# A nanobody against a Wolbachia RelE/ParE family toxin

The target is a RelE/ParE family toxin from a type II toxin-antitoxin system of an unclassified Wolbachia, and the sequence may represent only one domain.

Target sequence: MRSRITKAINERLTTDPIKFGKPLRGRLKGYRRIRVSDYRIIYTVNIAKHKVFVATAGHRDTIYEKAT

Starting nanobody (VHH): DVQLVESGGGLVQPGGSLRLSCAASGRTISTLPMGWFRQAPGKAREFVVAISRGGDPYDAVSLEGRFTISRDNAKNTVYLQINSLRPEDTAVYYCASVEVEYDFIIGDLRLYDYWGQGTLVTVSS

Backbone model:
Amino acid sequence: MRSRITKAINERLTTDPIKFGKPLRGRLKGYRRIRVSDYRIIYTVNIAKHKVFVATAGHRDTIYEKAT
Amino acid sequence: DVQLVESGGGLVQPGGSLRLSCAASGRTISTLPMGWFRQAPGKAREFVVAISRGGDPYDAVSLEGRFTISRDNAKNTVYLQINSLRPEDTAVYYCASVEVEYDFIIGDLRLYDYWGQGTLVTVSS
Repeated sequence: MRSRITKAINERLTTDPIKFGKPLRGRLKGYRRIRVSDYRIIYTVNIAKHKVFVATAGHRDTIYEKAT
Repeated sequence: DVQLVESGGGLVQPGGSLRLSCAASGRTISTLPMGWFRQAPGKAREFVVAISRGGDPYDAVSLEGRFTISRDNAKNTVYLQINSLRPEDTAVYYCASVEVEYDFIIGDLRLYDYWGQGTLVTVSS
């Protein structure tokens, strides 16, 4: 699981963190997510610096509980 | 293998400051993301602050900018400066790292492979 998350980060978020991730709403407003199999990566982007903060990664069934 | 050893913990008064050190060996840390986490008694380990491979920091918003990470590549050491200490900052503080190629800031403890043994900070009135 972790290697798939690392691979997705390297391939998608390094390339275009805005294009490949979808913005989240509600209490996670300001964050985005990408999907990796049954897992999600929750992150935010500092557009001015073109830098990504990976906030959390986890299974889709529990990830939004952890992000709070 | 990367070995991390924290130091600098101790007893401090509220409102005080403290600088923690994380000395690394076995690997040069100049190209590694580094993070600081803490665990208060009876609580889960939580994110404090991290720095990317390229040196960009990100701190937990709830900590109101009181925690600053820095890296001294010549000494192979990462620091955590803690200002305006409060009793709720009492915890064991851990530094962590992982070998990755991306230049992102990592806030999830599950993405870190290398951990120190921790250093205790006690803030008492």

All structures and effects on binding described here are computed predictions, not measurements. Residues are numbered sequentially along each chain, without an antibody numbering scheme.

The starting nanobody lays its CDR3 loop along a target strand, with Ile105 and Gly107 making backbone hydrogen bonds to the target's Val52–Val54 segment. Binder Phe104 lies between that strand and a helix bearing target Ile9, Leu13 and Thr14, while framework Phe47, CDR2 Tyr58 and CDR3 Ile105 gather around target Phe53. Polar contacts flank this hydrophobic centre: binder Asp56 and Asp103 pair with target Lys51, binder Asp108 and Arg110 hydrogen-bond to target Thr56, and binder Asp113 pairs with target Arg2. This design is the first baseline.

## 1. Positions 102 and 103

Valines in place of Tyr102 and Asp103 are predicted to be harmful. The mutant has no reliably modelled placement, and the baseline stays. Short, neutral valine cannot reproduce the aspartate's salt bridge to target Lys51 and may not reach target Ile9 as the tyrosine does. Either loss could matter.

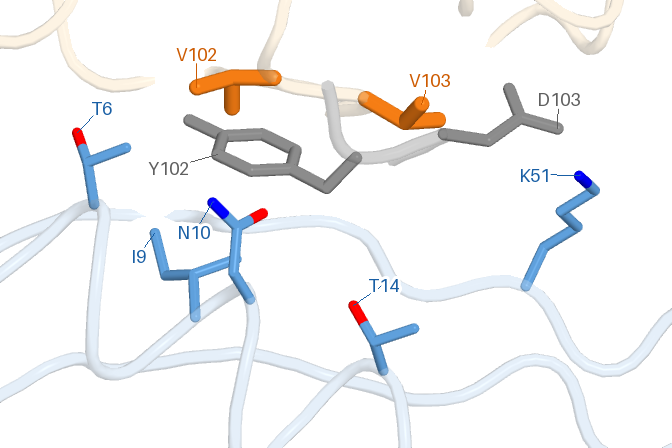
Valines in place of Tyr102 and Asp103 are overlaid on the baseline pose near target Ile9 and Lys51, with old side chains gray, new ones orange and target residues blue. Throughout, dashed lines are the polar contacts of just the one model drawn; the text follows the consensus of the predictions, so the two can differ.

## 2. Positions 104 and 110

Valine in place of Phe104, with threonine in place of Arg110, is predicted to be very helpful. Valine keeps target Ile9 and Val52 but gives up Leu13, Thr14 and Val54. Threonine loses the arginine's hydrogen bonds to target Thr56 and Ala57, yet removes a positive charge beside target Lys66, which now forms a salt bridge with binder Asp108. Relief of repulsion is a plausible explanation, although the mutations are not separated. Both enter the baseline.

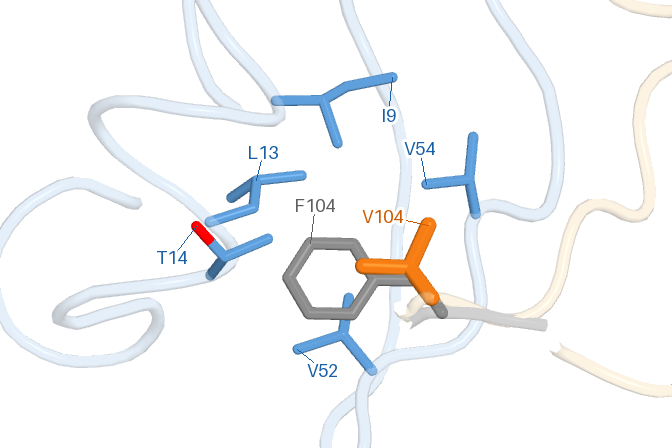
Valine in place of Phe104 is shown among target Ile9, Leu13, Thr14, Val52 and Val54.

## 3. Positions 102 and 111

With phenylalanine in place of Tyr102 and threonine in place of Leu111, the change is predicted to be very harmful. The ring retains target Thr6, Ile9 and Asn10 and adds Thr14. Binder residue 111, however, loses its backbone hydrogen bond to target Arg2 and only grazes the helix, which makes the small, polar threonine the likelier cause. Neither mutation is kept.

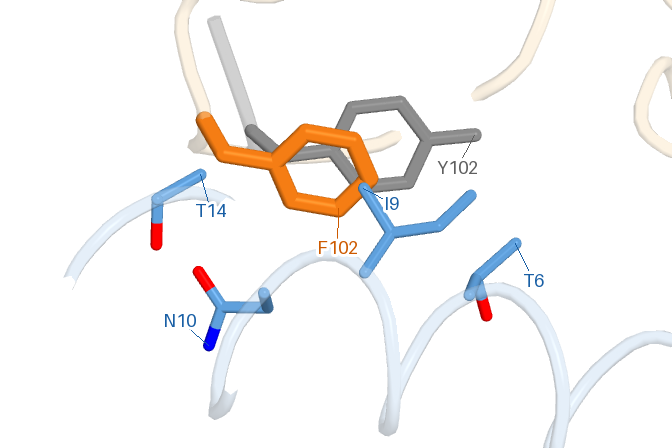
Phenylalanine in place of Tyr102 is shown beside target Thr6, Ile9, Asn10 and Thr14.

## 4. Positions 58, 112 and 113

This mutant has phenylalanine in place of Tyr58, leucine in place of Tyr112 and glycine in place of Asp113, a combination predicted to be very harmful. No dependable complex emerges, so the baseline stands. Phenylalanine could in principle still meet target Phe53, and binder Tyr112 only brushes target Arg2. Glycine, though, deletes the carboxylate that pairs with that arginine and may loosen the loop.

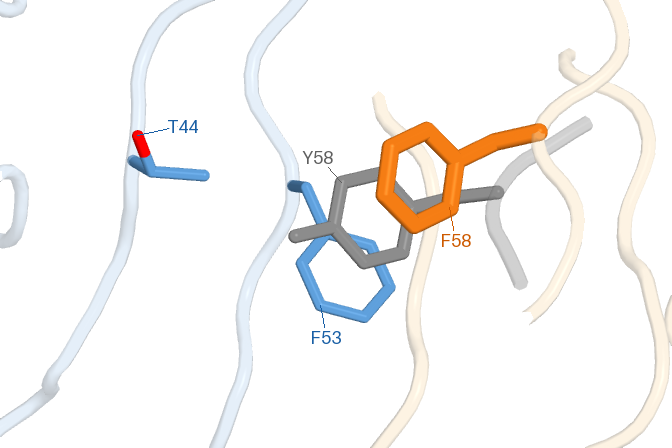
Phenylalanine in place of Tyr58 appears with target Thr44 and Phe53.

## 5. Positions 56, 99 and 102

Lysines in place of Asp56 and Glu99, with phenylalanine in place of Tyr102, are predicted to be helpful. Binder Lys56 forfeits the salt bridge to target Lys51 but lies against both it and His50, hydrogen-bonding to the histidine's backbone. Binder Pro57 and Ile105 also gain contact with target Lys51, and binder Val104 reaches target Leu13, suggesting a closer fit.

Binder Lys99 makes no lasting contact, and Phe102 keeps the tyrosine's helix contacts. Its acceptance here further implicates Thr111 in mutant 3. All three mutations join the baseline, with none individually credited.

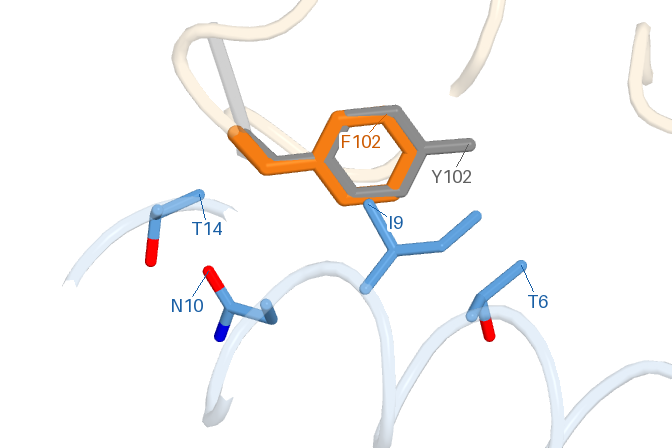
Phenylalanine in place of Tyr102 is drawn against target Thr6, Ile9, Asn10 and Thr14.

## 6. Positions 105 and 108

Threonine in place of Ile105 and asparagine in place of Asp108 are together predicted to be harmful. Threonine preserves the strand pairing but loses the isoleucine's packing against target Lys51 and Phe53. Asparagine holds target Thr56 but loses the Ala57 hydrogen bond and the Lys66 salt bridge. Strand pairing apparently cannot make up for the missing hydrophobic surface and charge, and the baseline is unchanged.

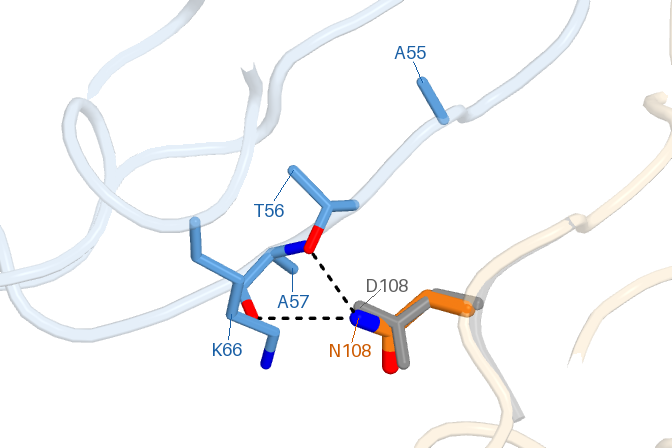
Asparagine in place of Asp108 is shown with target Ala55, Thr56, Ala57 and Lys66.

## 7. Positions 102, 103 and 106

Introducing leucine in place of Phe102, histidine in place of Asp103 and tryptophan in place of Ile106 is predicted to be very harmful. In the baseline these positions respectively cover the target helix, skim target Thr14 and rest on target Val54. Tryptophan might crowd the paired strand, but the mutant's placement is too uncertain to tell. It is set aside.

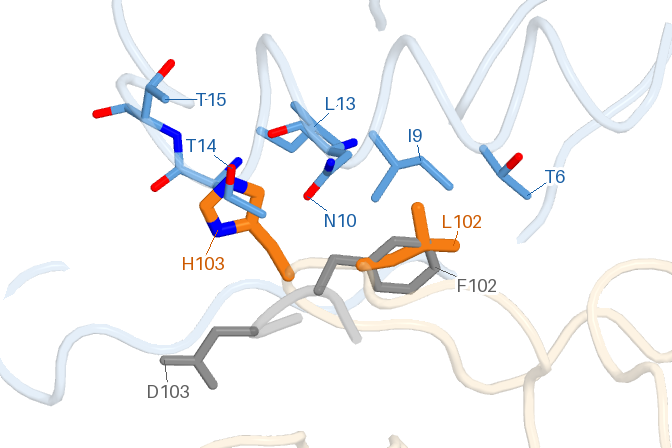
Leucine in place of Phe102 and histidine in place of Asp103 are overlaid on the baseline pose near target Ile9, Asn10 and Thr14.

## 8. Positions 102 and 108

Serine in place of Phe102, paired with asparagine in place of Asp108, is predicted to be harmful. Serine makes a backbone hydrogen bond to target Asn10 and touches Thr14, but the ring's broad contact with the helix is gone. Asparagine keeps the hydrogen bonds to target Thr56 and Ala57 while again lacking the Lys66 salt bridge. That recurring loss suggests the charge matters. The baseline stays.

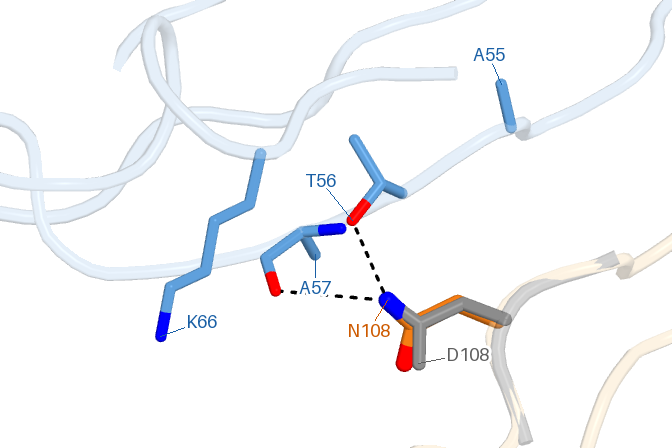
Asparagine in place of Asp108 appears beside target Thr56, Ala57 and Lys66.

## 9. Positions 103 and 105

The combination of asparagine in place of Asp103 and lysine in place of Ile105 is predicted to be very harmful. The mutant cannot be positioned with confidence and is dropped. Binder Asp103 has little direct contact to lose, whereas Ile105 lies against target Lys51 and Phe53, where a new positive charge would probably be unwelcome.

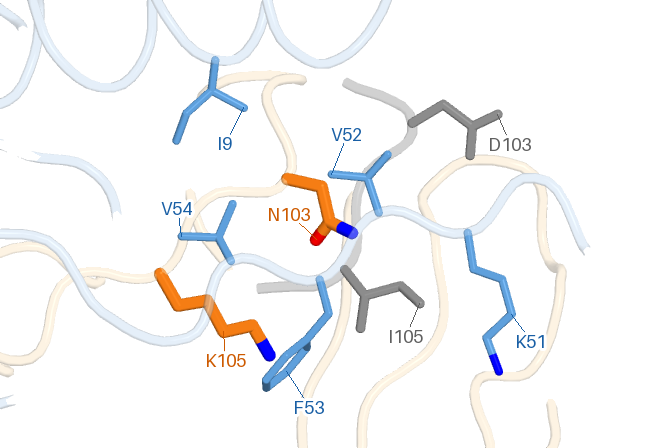
Lysine in place of Ile105 and asparagine in place of Asp103 are overlaid on the baseline pose near target Ile9, Lys51 and Phe53.

## 10. Positions 58 and 102

Leucine in place of Tyr58 and isoleucine in place of Phe102 are predicted to be harmless, leaving the design about level with the baseline. Leucine still meets target Phe53, and isoleucine keeps target Thr6 and Asn10 while losing Ile9. Elsewhere, binder Asp108 loses its hydrogen bond to target Thr56 and binder Leu111 gains contact with target Ile5. Aliphatic side chains seem able to replace both rings, but without an advantage they are not adopted.

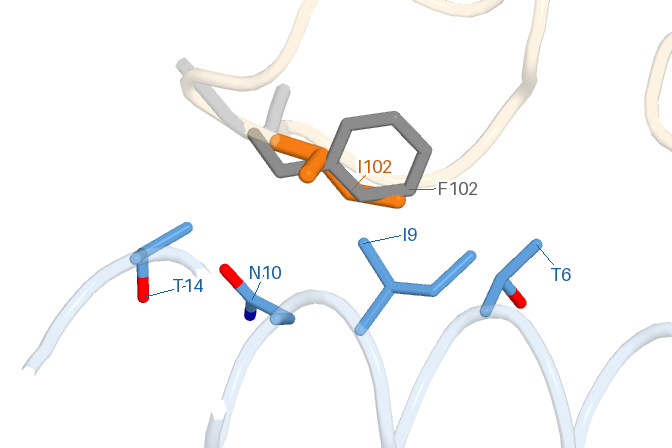
Isoleucine in place of Phe102 is shown with target Thr6, Ile9, Asn10 and Thr14.

## 11. Positions 58 and 112

With asparagine in place of Tyr58 and glutamate in place of Tyr112, the effect is predicted to be very harmful. No convincing arrangement is found, and the baseline holds. Asparagine offers little hydrophobic surface to target Phe53. Binder Tyr112 engages target Arg2 through its backbone, so any cost of glutamate may be indirect, perhaps through loop shape.

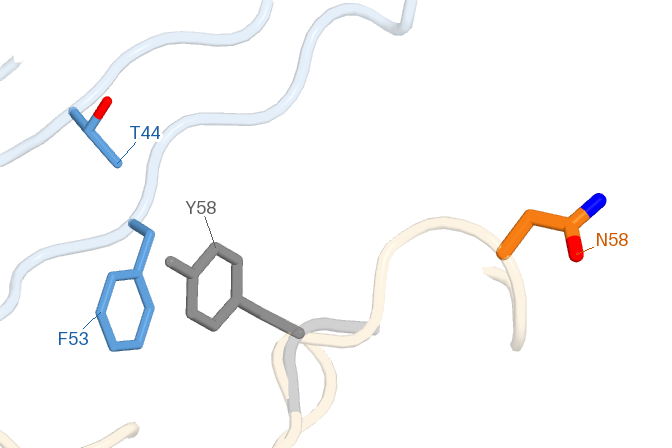
Asparagine in place of Tyr58 is overlaid on the baseline pose beside target Thr44 and Phe53.

## 12. Positions 56 and 106

Glutamine in place of Lys56, with leucine in place of Ile106, is predicted to be harmful. Glutamine stays against target Lys51 but loses both the packing and the hydrogen bond at His50. Leucine still touches target Val54, while binder Val104 parts from target Leu13. Either the shorter reach at 56 or the altered branching at 106 could be responsible, and neither is retained.

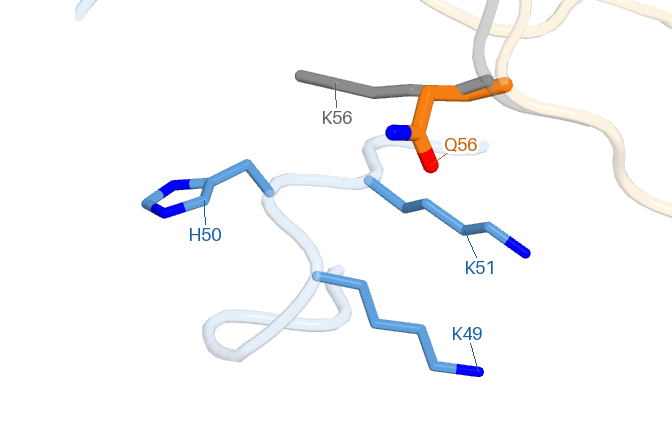
Glutamine in place of Lys56 is drawn with target Lys49, His50 and Lys51.

## 13. Positions 57, 105 and 108

This mutant carries isoleucine in place of Pro57, valine in place of Ile105 and glycine in place of Asp108, and the set is predicted to be harmful. Binder residue 57 keeps its backbone bond to target Lys51, while valine retains target Phe53 but no longer reaches Lys51. Glycine trades the aspartate's contacts with target Thr56, Ala57 and Lys66 for backbone bonds to Val54 and Ala55. The extra pairing seems insufficient compensation, and the baseline remains.

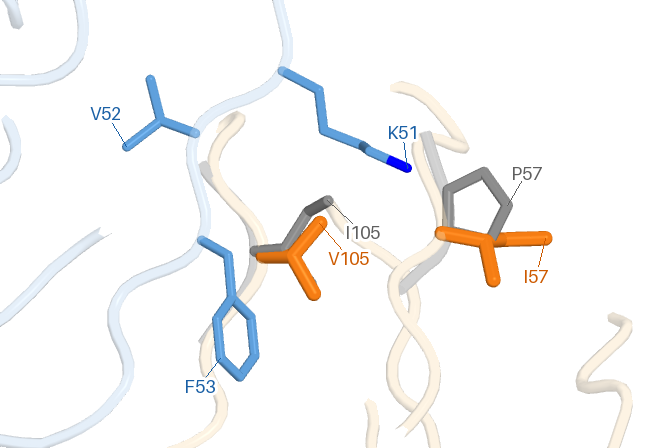
Valine in place of Ile105 and isoleucine in place of Pro57 appear with target Lys51, Val52 and Phe53.

## 14. Positions 58, 104 and 107

Tryptophan in place of Tyr58, tyrosine in place of Val104 and proline in place of Gly107 are predicted to be very harmful. The modelled complex is unreliable, so explanations are tentative. Proline lacks an amide hydrogen and restricts the backbone where glycine pairs with target Val54, while the larger rings may crowd the sites near target Phe53 and Leu13. None is carried forward.

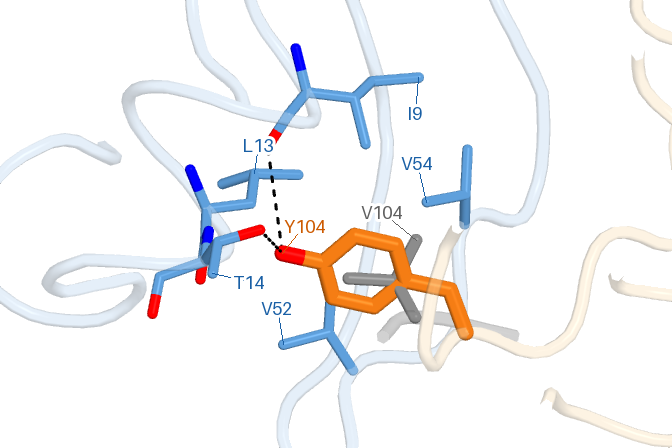
Tyrosine in place of Val104 is shown among target Ile9, Leu13, Thr14, Val52 and Val54.

## 15. Positions 57, 104 and 113

Putting phenylalanine in place of Pro57, asparagine in place of Val104 and tryptophan in place of Asp113 is predicted to be very harmful. The backbone bond from binder residue 57 survives. Asparagine hydrogen-bonds to target Thr14 but sets a polar amide against Ile9 and Val52, and tryptophan lies on target Arg2 without a salt bridge. Both exchanges plausibly cost more than they return. The baseline stands.

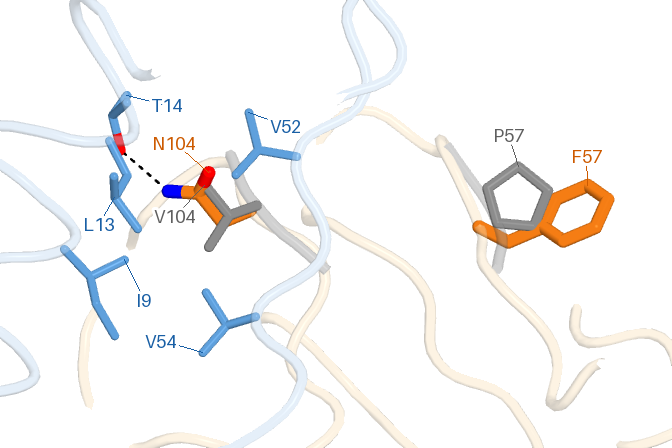
Asparagine in place of Val104 and phenylalanine in place of Pro57 are drawn with target Ile9, Leu13, Thr14 and Val52.

## 16. Positions 111 and 113

Serine in place of Leu111, with glutamate in place of Asp113, is predicted to be very harmful. Both original residues engage target Arg2, through the backbone and a salt bridge respectively. Serine removes hydrophobic bulk that may support the loop, and glutamate holds the same charge farther out. With no trustworthy placement, neither explanation can be confirmed, and the mutant is discarded.

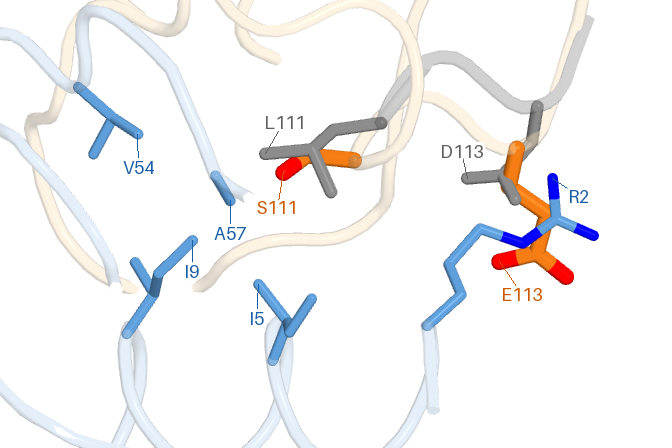
Serine in place of Leu111 and glutamate in place of Asp113 appear near target Arg2, Ile5 and Ala57.

## 17. Positions 104 and 109

Isoleucine in place of Val104 and tyrosine in place of Leu109 are together predicted to be helpful. Isoleucine keeps target Leu13, Thr14 and Val52 and adds Ile9, suggesting that the extra carbon fills the hydrophobic site better. Binder residue 109 has no persistent contact before or after, though it could act indirectly. Binder Val100 now meets target Thr6 and Asn10, and binder Leu111 trades its bond to target Arg2 for contact with Ile5. Both mutations enter the baseline.

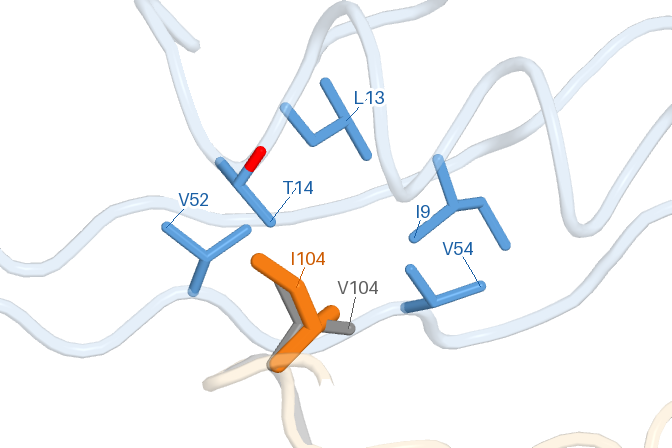
Isoleucine in place of Val104 is shown among target Ile9, Leu13, Thr14, Val52 and Val54.

## 18. Positions 58 and 111

Tryptophan in place of Tyr58, with tyrosine in place of Leu111, is predicted to be very harmful. Tryptophan spreads beyond target Phe53 to Thr44, Asn46, Lys51 and Val52, and tyrosine adds target Arg2 while keeping Ile5 and Ala57. These gains do not explain the outcome. The bulk may displace neighbours, since binder Lys56, Val100 and Ile105 lose packing against target His50, Asn10 and Lys51 respectively. The baseline is retained.

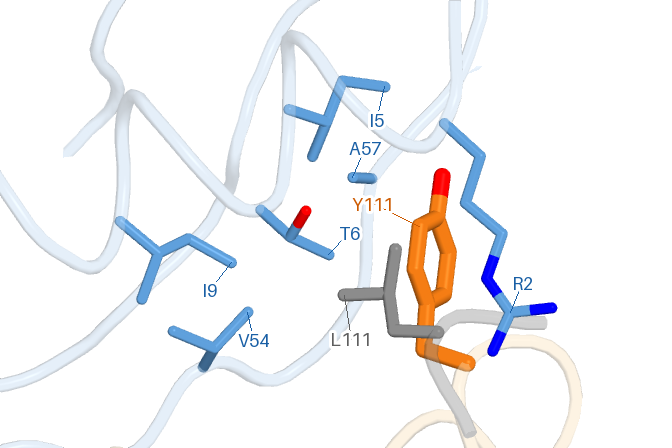
Tyrosine in place of Leu111 is drawn with target Arg2, Ile5, Ile9 and Ala57.

## What the target asks of a binder

The best design is mutant 17, which has a confidently modelled interface and is predicted to be far better than the start. It carries lysines in place of Asp56 and Glu99, phenylalanine in place of Tyr102, isoleucine in place of Phe104, tyrosine in place of Leu109 and threonine in place of Arg110.

Final sequence: DVQLVESGGGLVQPGGSLRLSCAASGRTISTLPMGWFRQAPGKAREFVVAISRGGKPYDAVSLEGRFTISRDNAKNTVYLQINSLRPEDTAVYYCASVKVEFDIIIGDYTLYDYWGQGTLVTVSS

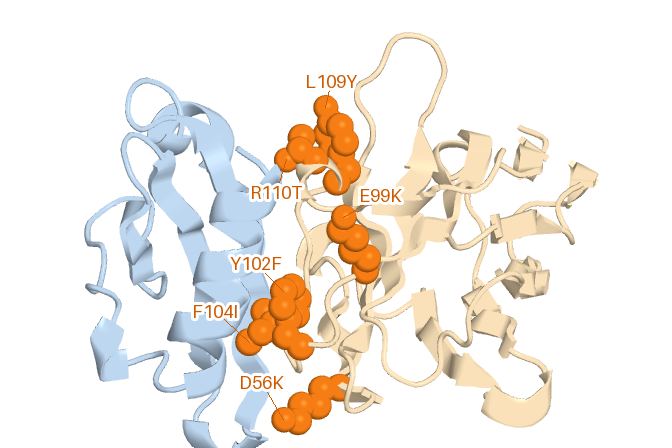
The whole final complex is shown with the target pale blue, the binder pale orange and side chains that differ from the start as orange spheres.

The predictions favor a CDR3 whose backbone at Ile105 and Gly107 pairs with target Val52 and Val54, with hydrophobic side chains around it. Toward the target helix, they favor isoleucine at binder position 104, phenylalanine or a similarly nonpolar residue at 102, and leucine at 111. Around target Phe53, they favor binder Phe47, Ile105 and tyrosine or leucine at 58.

At the edges, the preferred binder has aspartates at 108 and 113 facing target Lys66 and Arg2, a neutral residue at 110, and lysine at 56 reaching target His50. Because every mutant combines mutations, these individual preferences remain inferences. Within that limit, the predictions argue against polar side chains at binder positions 104 and 105, proline in the paired strand, larger rings at 58 and 111, small polar residues at 111, and positive charge beside target Lys66.